Interviewer: What surface of the target does this nanobody cover?

Designer: A patch of strands and loops rich in aromatic side chains, beside a helix bearing charged ones. The target is an Immunity protein 35 domain-containing protein from Bacteroides fragilis. All structures and binding effects here are computed, and none has been checked by experiment.

Interviewer: Numbering runs sequentially along each chain, without an antibody scheme.

The target: METKHLSAKEAMELAVQKREKELSLDVIMESIRERALNGFDYWMTFGVVTEKEEKFLRDNRYRISRFGNGCVQVYWKPKQA

The starting binder, our first baseline: QVQLVESGGGLVQSGDSLRLSCTASGRSVSNMMMGWYRQAPGKRRELVADINPFLQPGYADSVKGRFTISRDNTKDTVYLQMNSLKPEDTAVYYCNAHNLFTQRNYWGKGTQVTVSS

The predicted pose of the binder on its target:
């Protein structure tokens, strides 16, 4: 039995599988909108929030916490003084 | 592949308490966001309370201090304890399971809660 190196096709398939878990910005923002309209102050997901999406959220004054278990929490009400 | 069945609804008077239960089957929901929504006639369905896999609850402003959500992952069941009920709480209450990885939602068929004055 031969041990085979990872082919370019196999590497591409792995990258596609990873990207299938990435949340679109539209999904993220609509989820936040729904929770905010109901008076909630955070949203959480185990889905992938990309670095670009995190930057967009921080630039728009959201707080983001990332946890070692893959959870991402996004808050839009600041800590009160 | 998740079926949700609510129970515990009914007709009560203002000031009474009710406890709703929702049991999931098909697969474990321990890693899902579990929640309760409600819809009154002519109104949009609104999120009432949810509880994440780490047992942290969240509540809509209209129910804070009166409602308590909890979950028992060994029974795949979520509960809503509703105290100090008001006529404004009258609605069909729906259980929701939200897959935090895929964003897929599963819904129960709902249970009617009616609070008379």
């Amino acid at each position: 039995m031969e041990t085979k190196h990872l082919s370019a096709k196999e590497a591409m398939e792995l990258a596609v599988q990873k990207r299938e878990k990435e949340l679109s910005l539209d999904v993220i923002m609509e989820s936040i909108r729904e929770r905010a309209l109901n008076g909630f102050d955070y949203w959480m997901t185990f889905g992938v929030v990309t670095e670009k999406e995190e930057k967009f959220l921080r630039d728009n004054r959201y707080r983001i916490s990332r946890f070692g278990n893959g959870c991402v929490q996004v808050y839009w009400k600041p800590k009160q003084a | 592949q998740v079926q949700l069945v609510e129970s515990g609804g009914g007709l009560v008077q203002s000031g009474d308490s009710l406890r709703l239960s929702c049991t999931a089957s098909g697969r474990s929901v321990s890693n899902m966001m579990m929640g309760w929504y409600r819809q009154a006639p002519g109104k949009r369905r609104e999120l009432v309370a949810d509880i994440n896999p780490f047992l942290q609850p969240g509540y809509a402003d209209s129910v804070k201090g009166r409602f308590t959500i909890s979950r028992d992952n060994t029974k795949d069941t979520v509960y809503l304890q509703m105290n100090s009920l008001k006529p404004e709480d009258t609605a069909v209450y729906y259980c929701n399971a939200h897959n935090l990885f895929t964003q897929r939602n599963y819904w129960g068929k709902g249970t009617q809660v009616t609070v008379s004055s």

The first mutant changes the binder's M to R at position 33 in CDR1 and F to Y at position 101 in CDR3. The old residues rest on target M44 and F46, respectively. What happens?

Designer: Predicted affinity rises, and this becomes the baseline. R33 lies against target R35 despite their like charges, while Y101 keeps the F46 contact. Binder Q103 gains contact with target V27 and hydrogen bonds to S31 and W43, though binder N52 and F54 lose target Y42 and C71, respectively. Neither change can be credited alone.

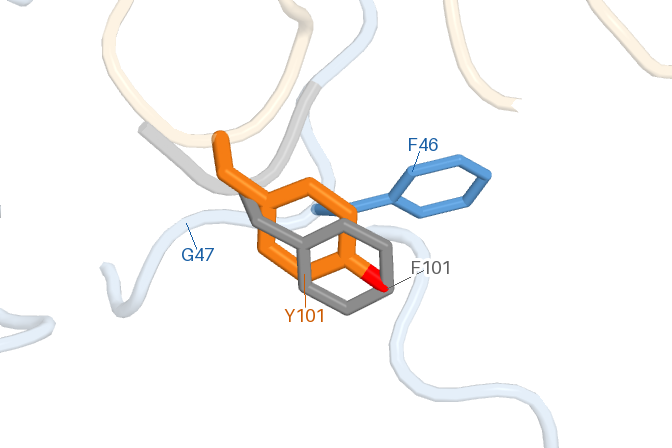
F to Y at position 101 near target F46 and G47, with the old side chain gray, the new orange and the target blue. Throughout, dashed lines are the polar contacts of just the one model drawn; the discussion ignores those that don't recur across predictions.

Interviewer: Next come D to E at position 50 in CDR2 and, in CDR3, H to L at position 98 and Q to H at position 103. D50 forms a salt bridge with target R35, H98 has no lasting contact, and Q103 touches target V27, S31, W43 and T45.

Designer: The modelled interface improves, and all three carry forward. E50 keeps the bridge and reaches target F40, plausibly through its extra length. H103 sits against target L23, W43 and T45, hydrogen bonding to T45. L98 still has no steady partner.

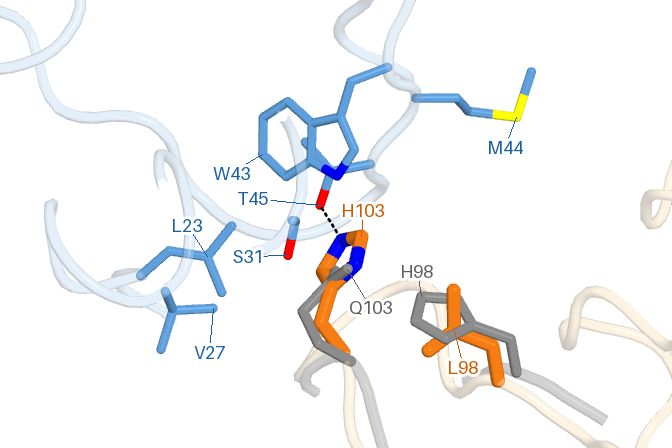
Q to H at position 103 and H to L at position 98, with target L23, W43 and T45.

Interviewer: What about Y to T at position 101 and T to I at position 102? Y101 leans on target F46, while T102 grazes target L23 and V27.

Designer: The pair is predicted to be tolerated, without gain, so the baseline stays. T101 touches target K21 and F46, and CDR2 adds contacts with target M44, F46 and C71, perhaps offsetting the lost ring.

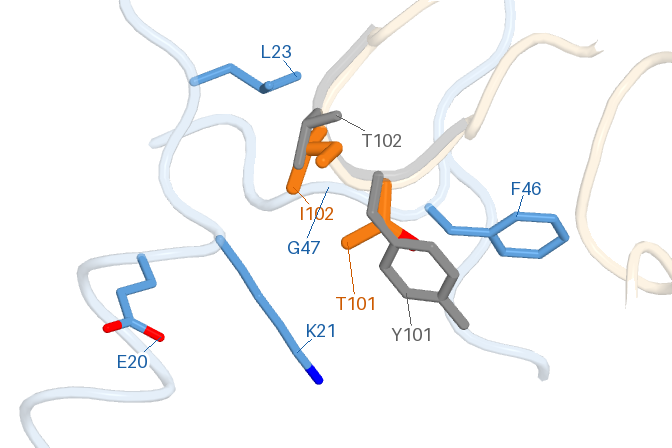
Y to T at position 101 and T to I at position 102, with target K21, L23 and F46.

Interviewer: And L to M at position 100? This CDR3 leucine touches target F46, with backbone hydrogen bonds to T45, F46 and G47.

Designer: That is predicted to be advantageous, and it is kept. M100 preserves those contacts and adds target M44, while binder P53 regains target F46. The flexible, unbranched side chain probably fits this hydrophobic patch better.

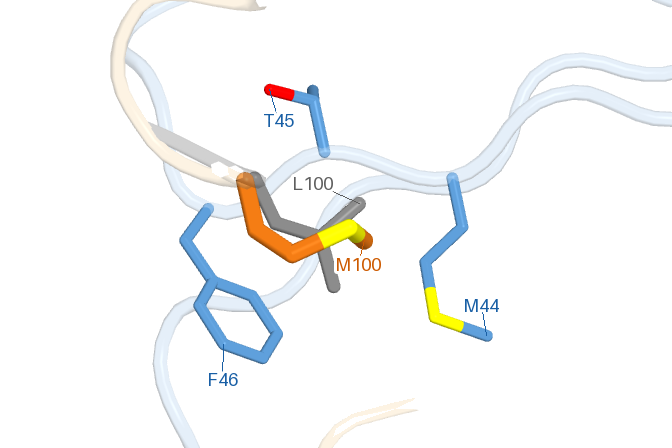
L to M at position 100, with target M44, T45 and F46.

Interviewer: Now R to L at position 33 and H to G at position 103. R33 is near target R35. H103 touches target L23 and by now hydrogen bonds to both W43 and T45.

Designer: The modelled interface deteriorates sharply, leaving no reliable binding arrangement. Glycine cannot replace histidine's packing or side-chain hydrogen bonds, a plausible cause, though losing arginine may contribute.

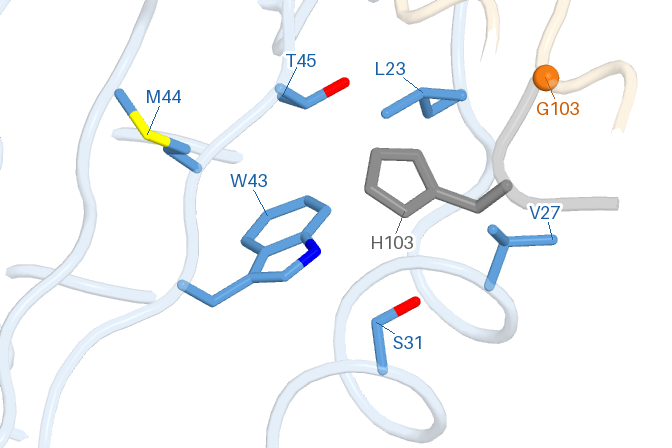
H to G at position 103, with target L23, W43 and T45.

Interviewer: What of L to G at position 55, a CDR2 residue without a lasting target contact?

Designer: It is predicted to be harmless but no better, and is not kept. Glycine finds no partner either, suggesting this side chain matters little to the interface.

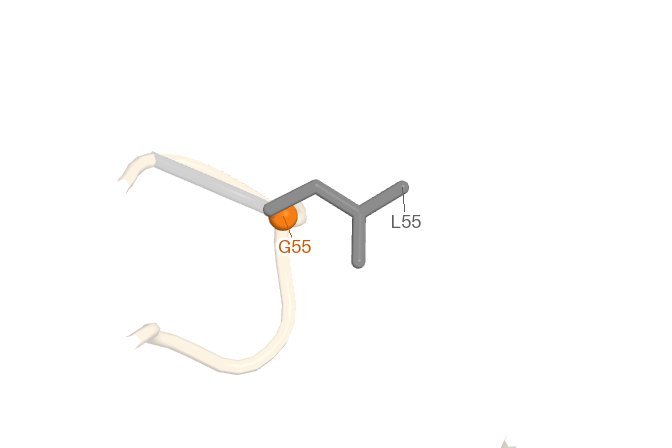
L to G at position 55, with no target residue close enough to draw.

Interviewer: Take F to R at position 54 and T to V at position 102. F54, in CDR2, rests on target M44 and F46, and T102 brushes target L23 and V27.

Designer: Predicted affinity falls steeply. R54 only skims target N69, and V102 only skims target E20, L23 and V27. Trading an aromatic ring for a charge on a hydrophobic patch is the likelier cause, though it is not isolated.

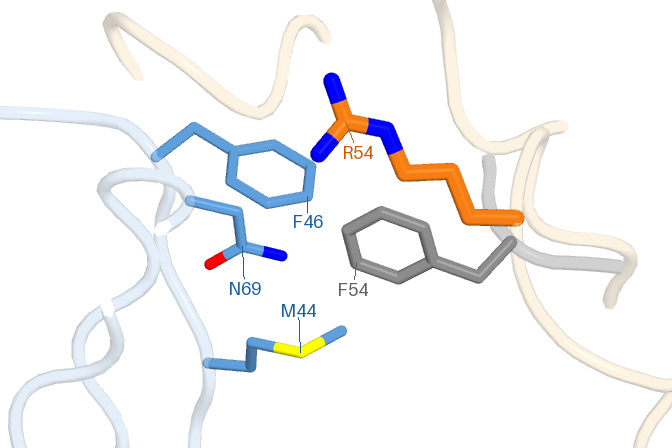
F to R at position 54, with target M44, F46 and N69.

Interviewer: How about R to P at position 33, near target R35, with H to D at position 103, against target L23, W43 and T45?

Designer: This is expected to be a much weaker binder, with no dependable placement. Proline may distort the backbone, and aspartate puts a charge where a ring lay against nonpolar side chains.

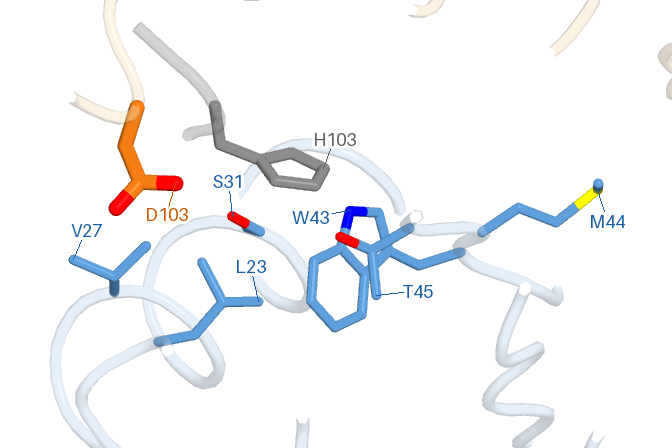
H to D at position 103, with target L23, W43 and T45.

Interviewer: Next, E to T at position 50 and F to Y at position 54. E50 contacts target R35 and F40, and F54 contacts target M44 and F46.

Designer: Together they are predicted to be very damaging, and the binder's position becomes uncertain. Threonine cannot form the salt bridge, and tyrosine's hydroxyl may suit the hydrophobic patch poorly.

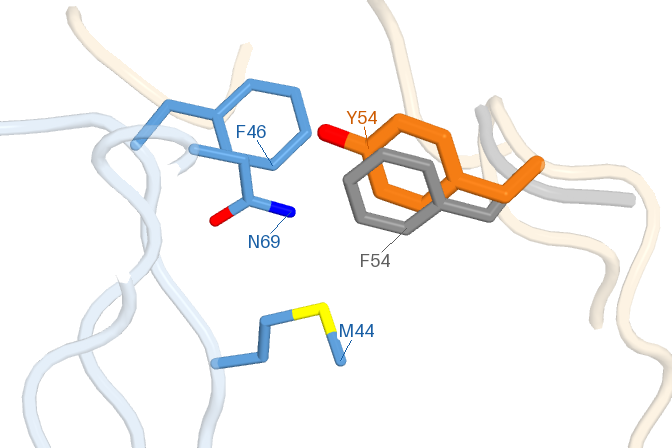
F to Y at position 54, overlaid on the baseline pose, with target M44, F46 and N69.

Interviewer: And Y to P at position 101 alone, where tyrosine meets target F46?

Designer: Predicted affinity falls a long way, and no convincing complex emerges. Threonine is tolerated here in a paired change, so ring loss seems an incomplete explanation. Proline probably disturbs the backbone beside binder M100 and its hydrogen bonds.

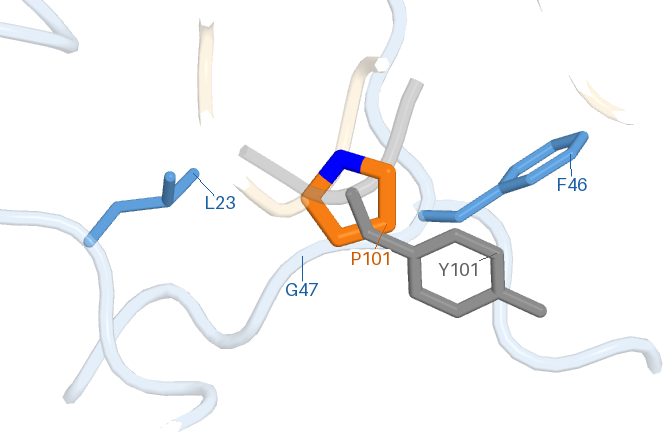
Y to P at position 101, overlaid on the baseline pose, with target F46 and G47.

Interviewer: Consider M to I at position 100 and H to Y at position 103. M100 lies along target M44 through G47, and H103 against target L23, W43 and T45.

Designer: The pair is predicted to be very harmful, with no trustworthy contacts to read. Isoleucine branches close to the backbone and tyrosine is larger than histidine, so either might crowd the target strand.

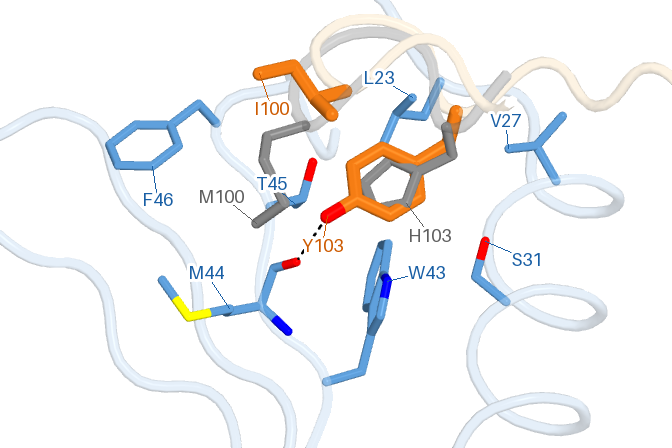
H to Y at position 103 and M to I at position 100, with target W43 through F46.

Interviewer: What about T to S at position 102, at the edge of target L23 and V27, with H to G at position 103, on target L23, W43 and T45?

Designer: The modelled interface deteriorates severely, and the binder has no settled placement. R33 is intact this time, which strengthens the suspicion that histidine matters, although serine could share the blame.

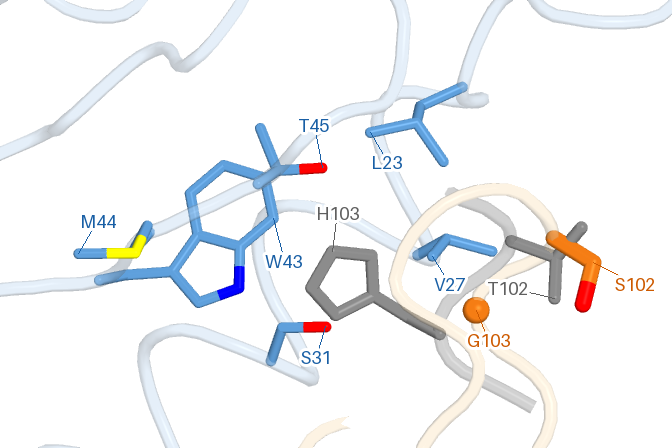
H to G at position 103 and T to S at position 102, overlaid on the baseline pose, with target L23, W43 and T45.

Interviewer: Then M to Y at position 32 in CDR1 and G to A at position 58 in CDR2. Neither old residue touches the target consistently.

Designer: These are predicted to be helpful, and both join the baseline. A58 meets target F40, Y32 has no steady contact, and binder R33 settles against target R35. The added methyl may fill a gap, or tyrosine may act indirectly on CDR1.

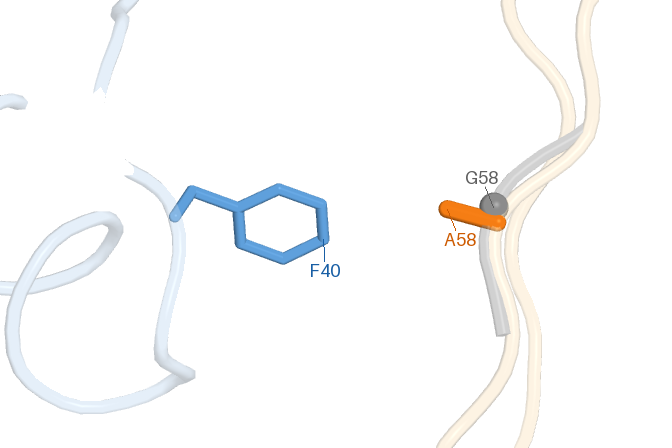
G to A at position 58, with target F40.

Interviewer: Now E to D at position 50, which touches target R35 and F40, and M to L at position 100, along target M44 through G47.

Designer: Predicted affinity falls sharply. The salt bridge and backbone bonds survive, and binder N52 gains target M44, but D50 misses target F40 and L100 misses M44. Lost packing fits the earlier preference for methionine, though the contacts hardly explain so large a drop.

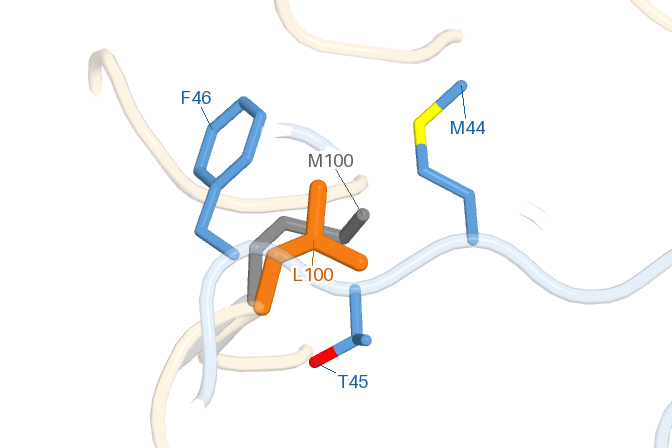
M to L at position 100, with target M44, T45 and F46.

Interviewer: And M to G at position 100 with Y to V at position 101? Both old residues touch target F46, and methionine also touches M44.

Designer: This is expected to be a far weaker binder, lacking any reliable docking. Glycine removes the hydrophobic side chain and may loosen the loop. Valine's share is unknown.

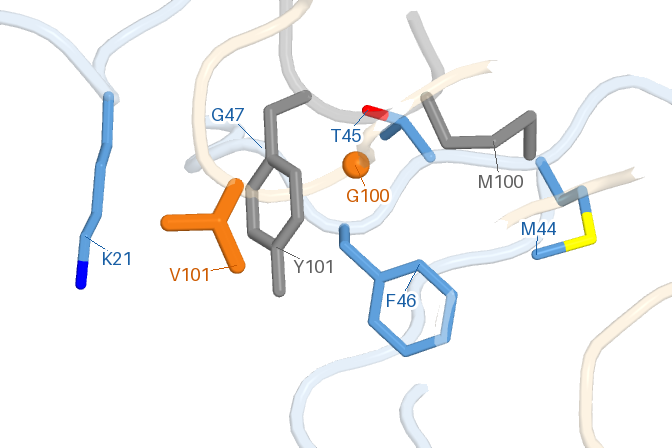
M to G at position 100 and Y to V at position 101, with target M44 through G47.

Interviewer: What about R to S at position 33? In this baseline, arginine lies against target R35 and forms a salt bridge with E34.

Designer: That is predicted to be harmful. S33 makes no lasting contact, suggesting that arginine's reach and its pairing with target E34 outweigh repulsion from R35.

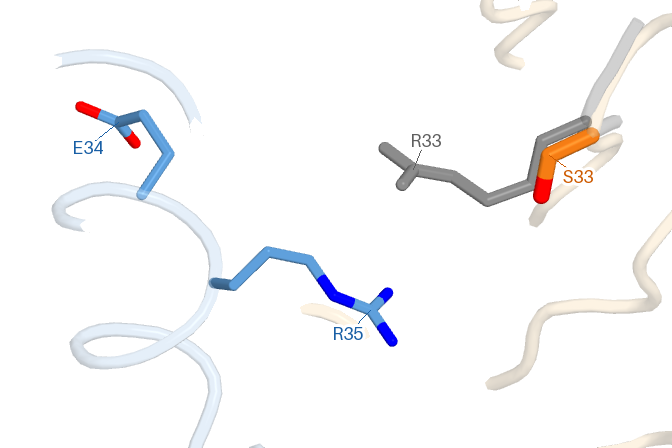
R to S at position 33, with target E34 and R35.

Interviewer: Next, R to G at position 33, beside target E34 and R35, and H to F at position 103, beside target L23, W43 and T45.

Designer: The modelled interface deteriorates greatly, with no credible bound arrangement. Glycine forfeits the salt bridge, while phenylalanine keeps a ring but cannot make histidine's hydrogen bonds. Both losses may count.

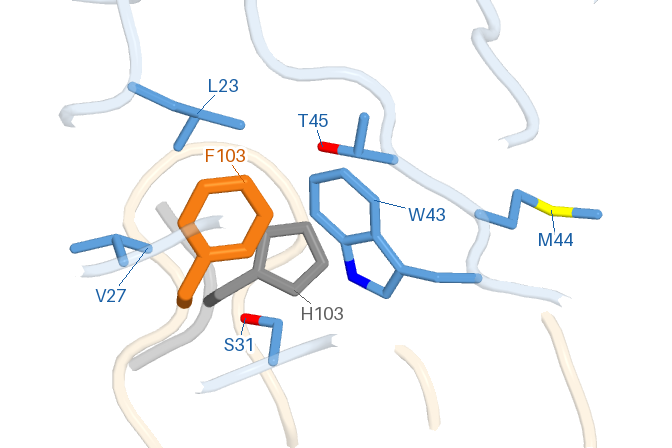
H to F at position 103, overlaid on the baseline pose, with target L23, W43 and T45.

Interviewer: How does T to A at position 102 fare? Threonine just brushes target L23 and V27.

Designer: Predicted affinity falls. Alanine brushes the same residues, so the contacts do not explain it. Threonine may help shape the loop.

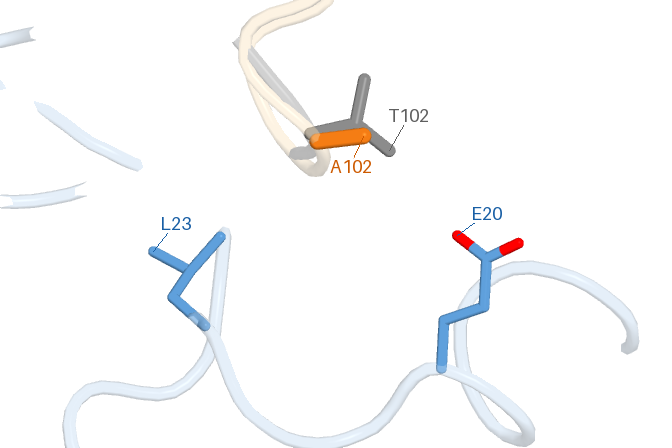
T to A at position 102, with the old binder overlaid on the new pose, near target E20 and L23.

Interviewer: And E to Q at position 50 with Y to R at position 101? E50 touches target R35 and F40, and Y101 touches target F46.

Designer: This mutant is predicted to be highly damaging, and its placement is unresolved. Glutamine keeps the length but loses the charge that pairs with target R35, while arginine might be repelled by target K21.

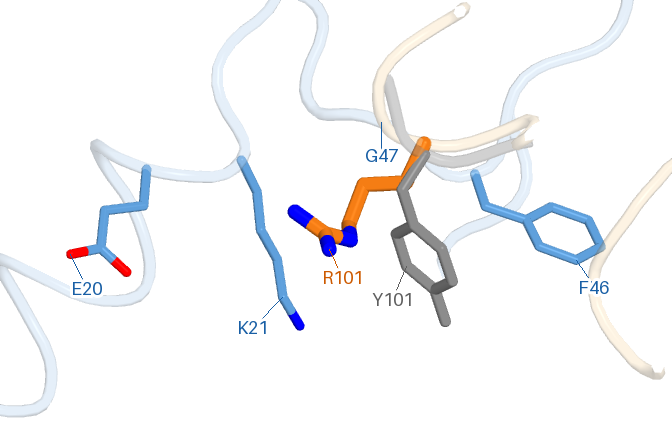
Y to R at position 101, overlaid on the baseline pose, with target E20, K21 and F46.

Interviewer: Which design comes out best?

Designer: The baseline carrying Y32, R33, E50, A58, L98, M100, Y101 and H103. It is expected to be a far stronger binder than the start, and its interface is modelled with confidence.

Its sequence: QVQLVESGGGLVQSGDSLRLSCTASGRSVSNYRMGWYRQAPGKRRELVAEINPFLQPAYADSVKGRFTISRDNTKDTVYLQMNSLKPEDTAVYYCNALNMYTHRNYWGKGTQVTVSS

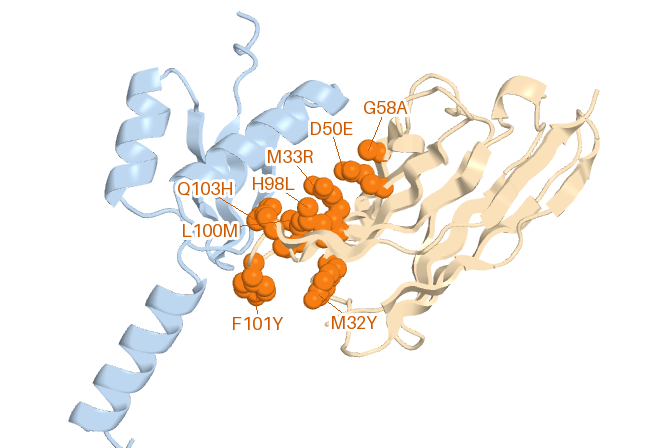
The whole final complex, with the target pale blue, the binder pale orange and side chains that differ from the start as orange spheres.

Interviewer: So what does this target want from a binder?

Designer: The predictions favor hydrophobic cover for target M44 and F46. Flexible M100 and aromatic F54 touch both, P53 and Y101 add to the packing on F46, and backbone hydrogen bonds tie position 100 to target T45 through G47. At binder position 103, they favor a compact ring that can hydrogen bond to target W43 and T45, although histidine is never changed alone.

Along the helix, they favor long, charged side chains, with binder R33 pairing with target E34 and binder E50 with target R35. Framework Y37 also hydrogen bonds to E34, while binder L47, E50 and A58 gather around target F40.

Single changes argue against proline at 101, serine at 33 and alanine at 102. Combined changes suggest, less certainly, avoiding a charge at 54, a shorter or neutral residue at 50, glycine or branching at 100, and replacing the histidine at 103.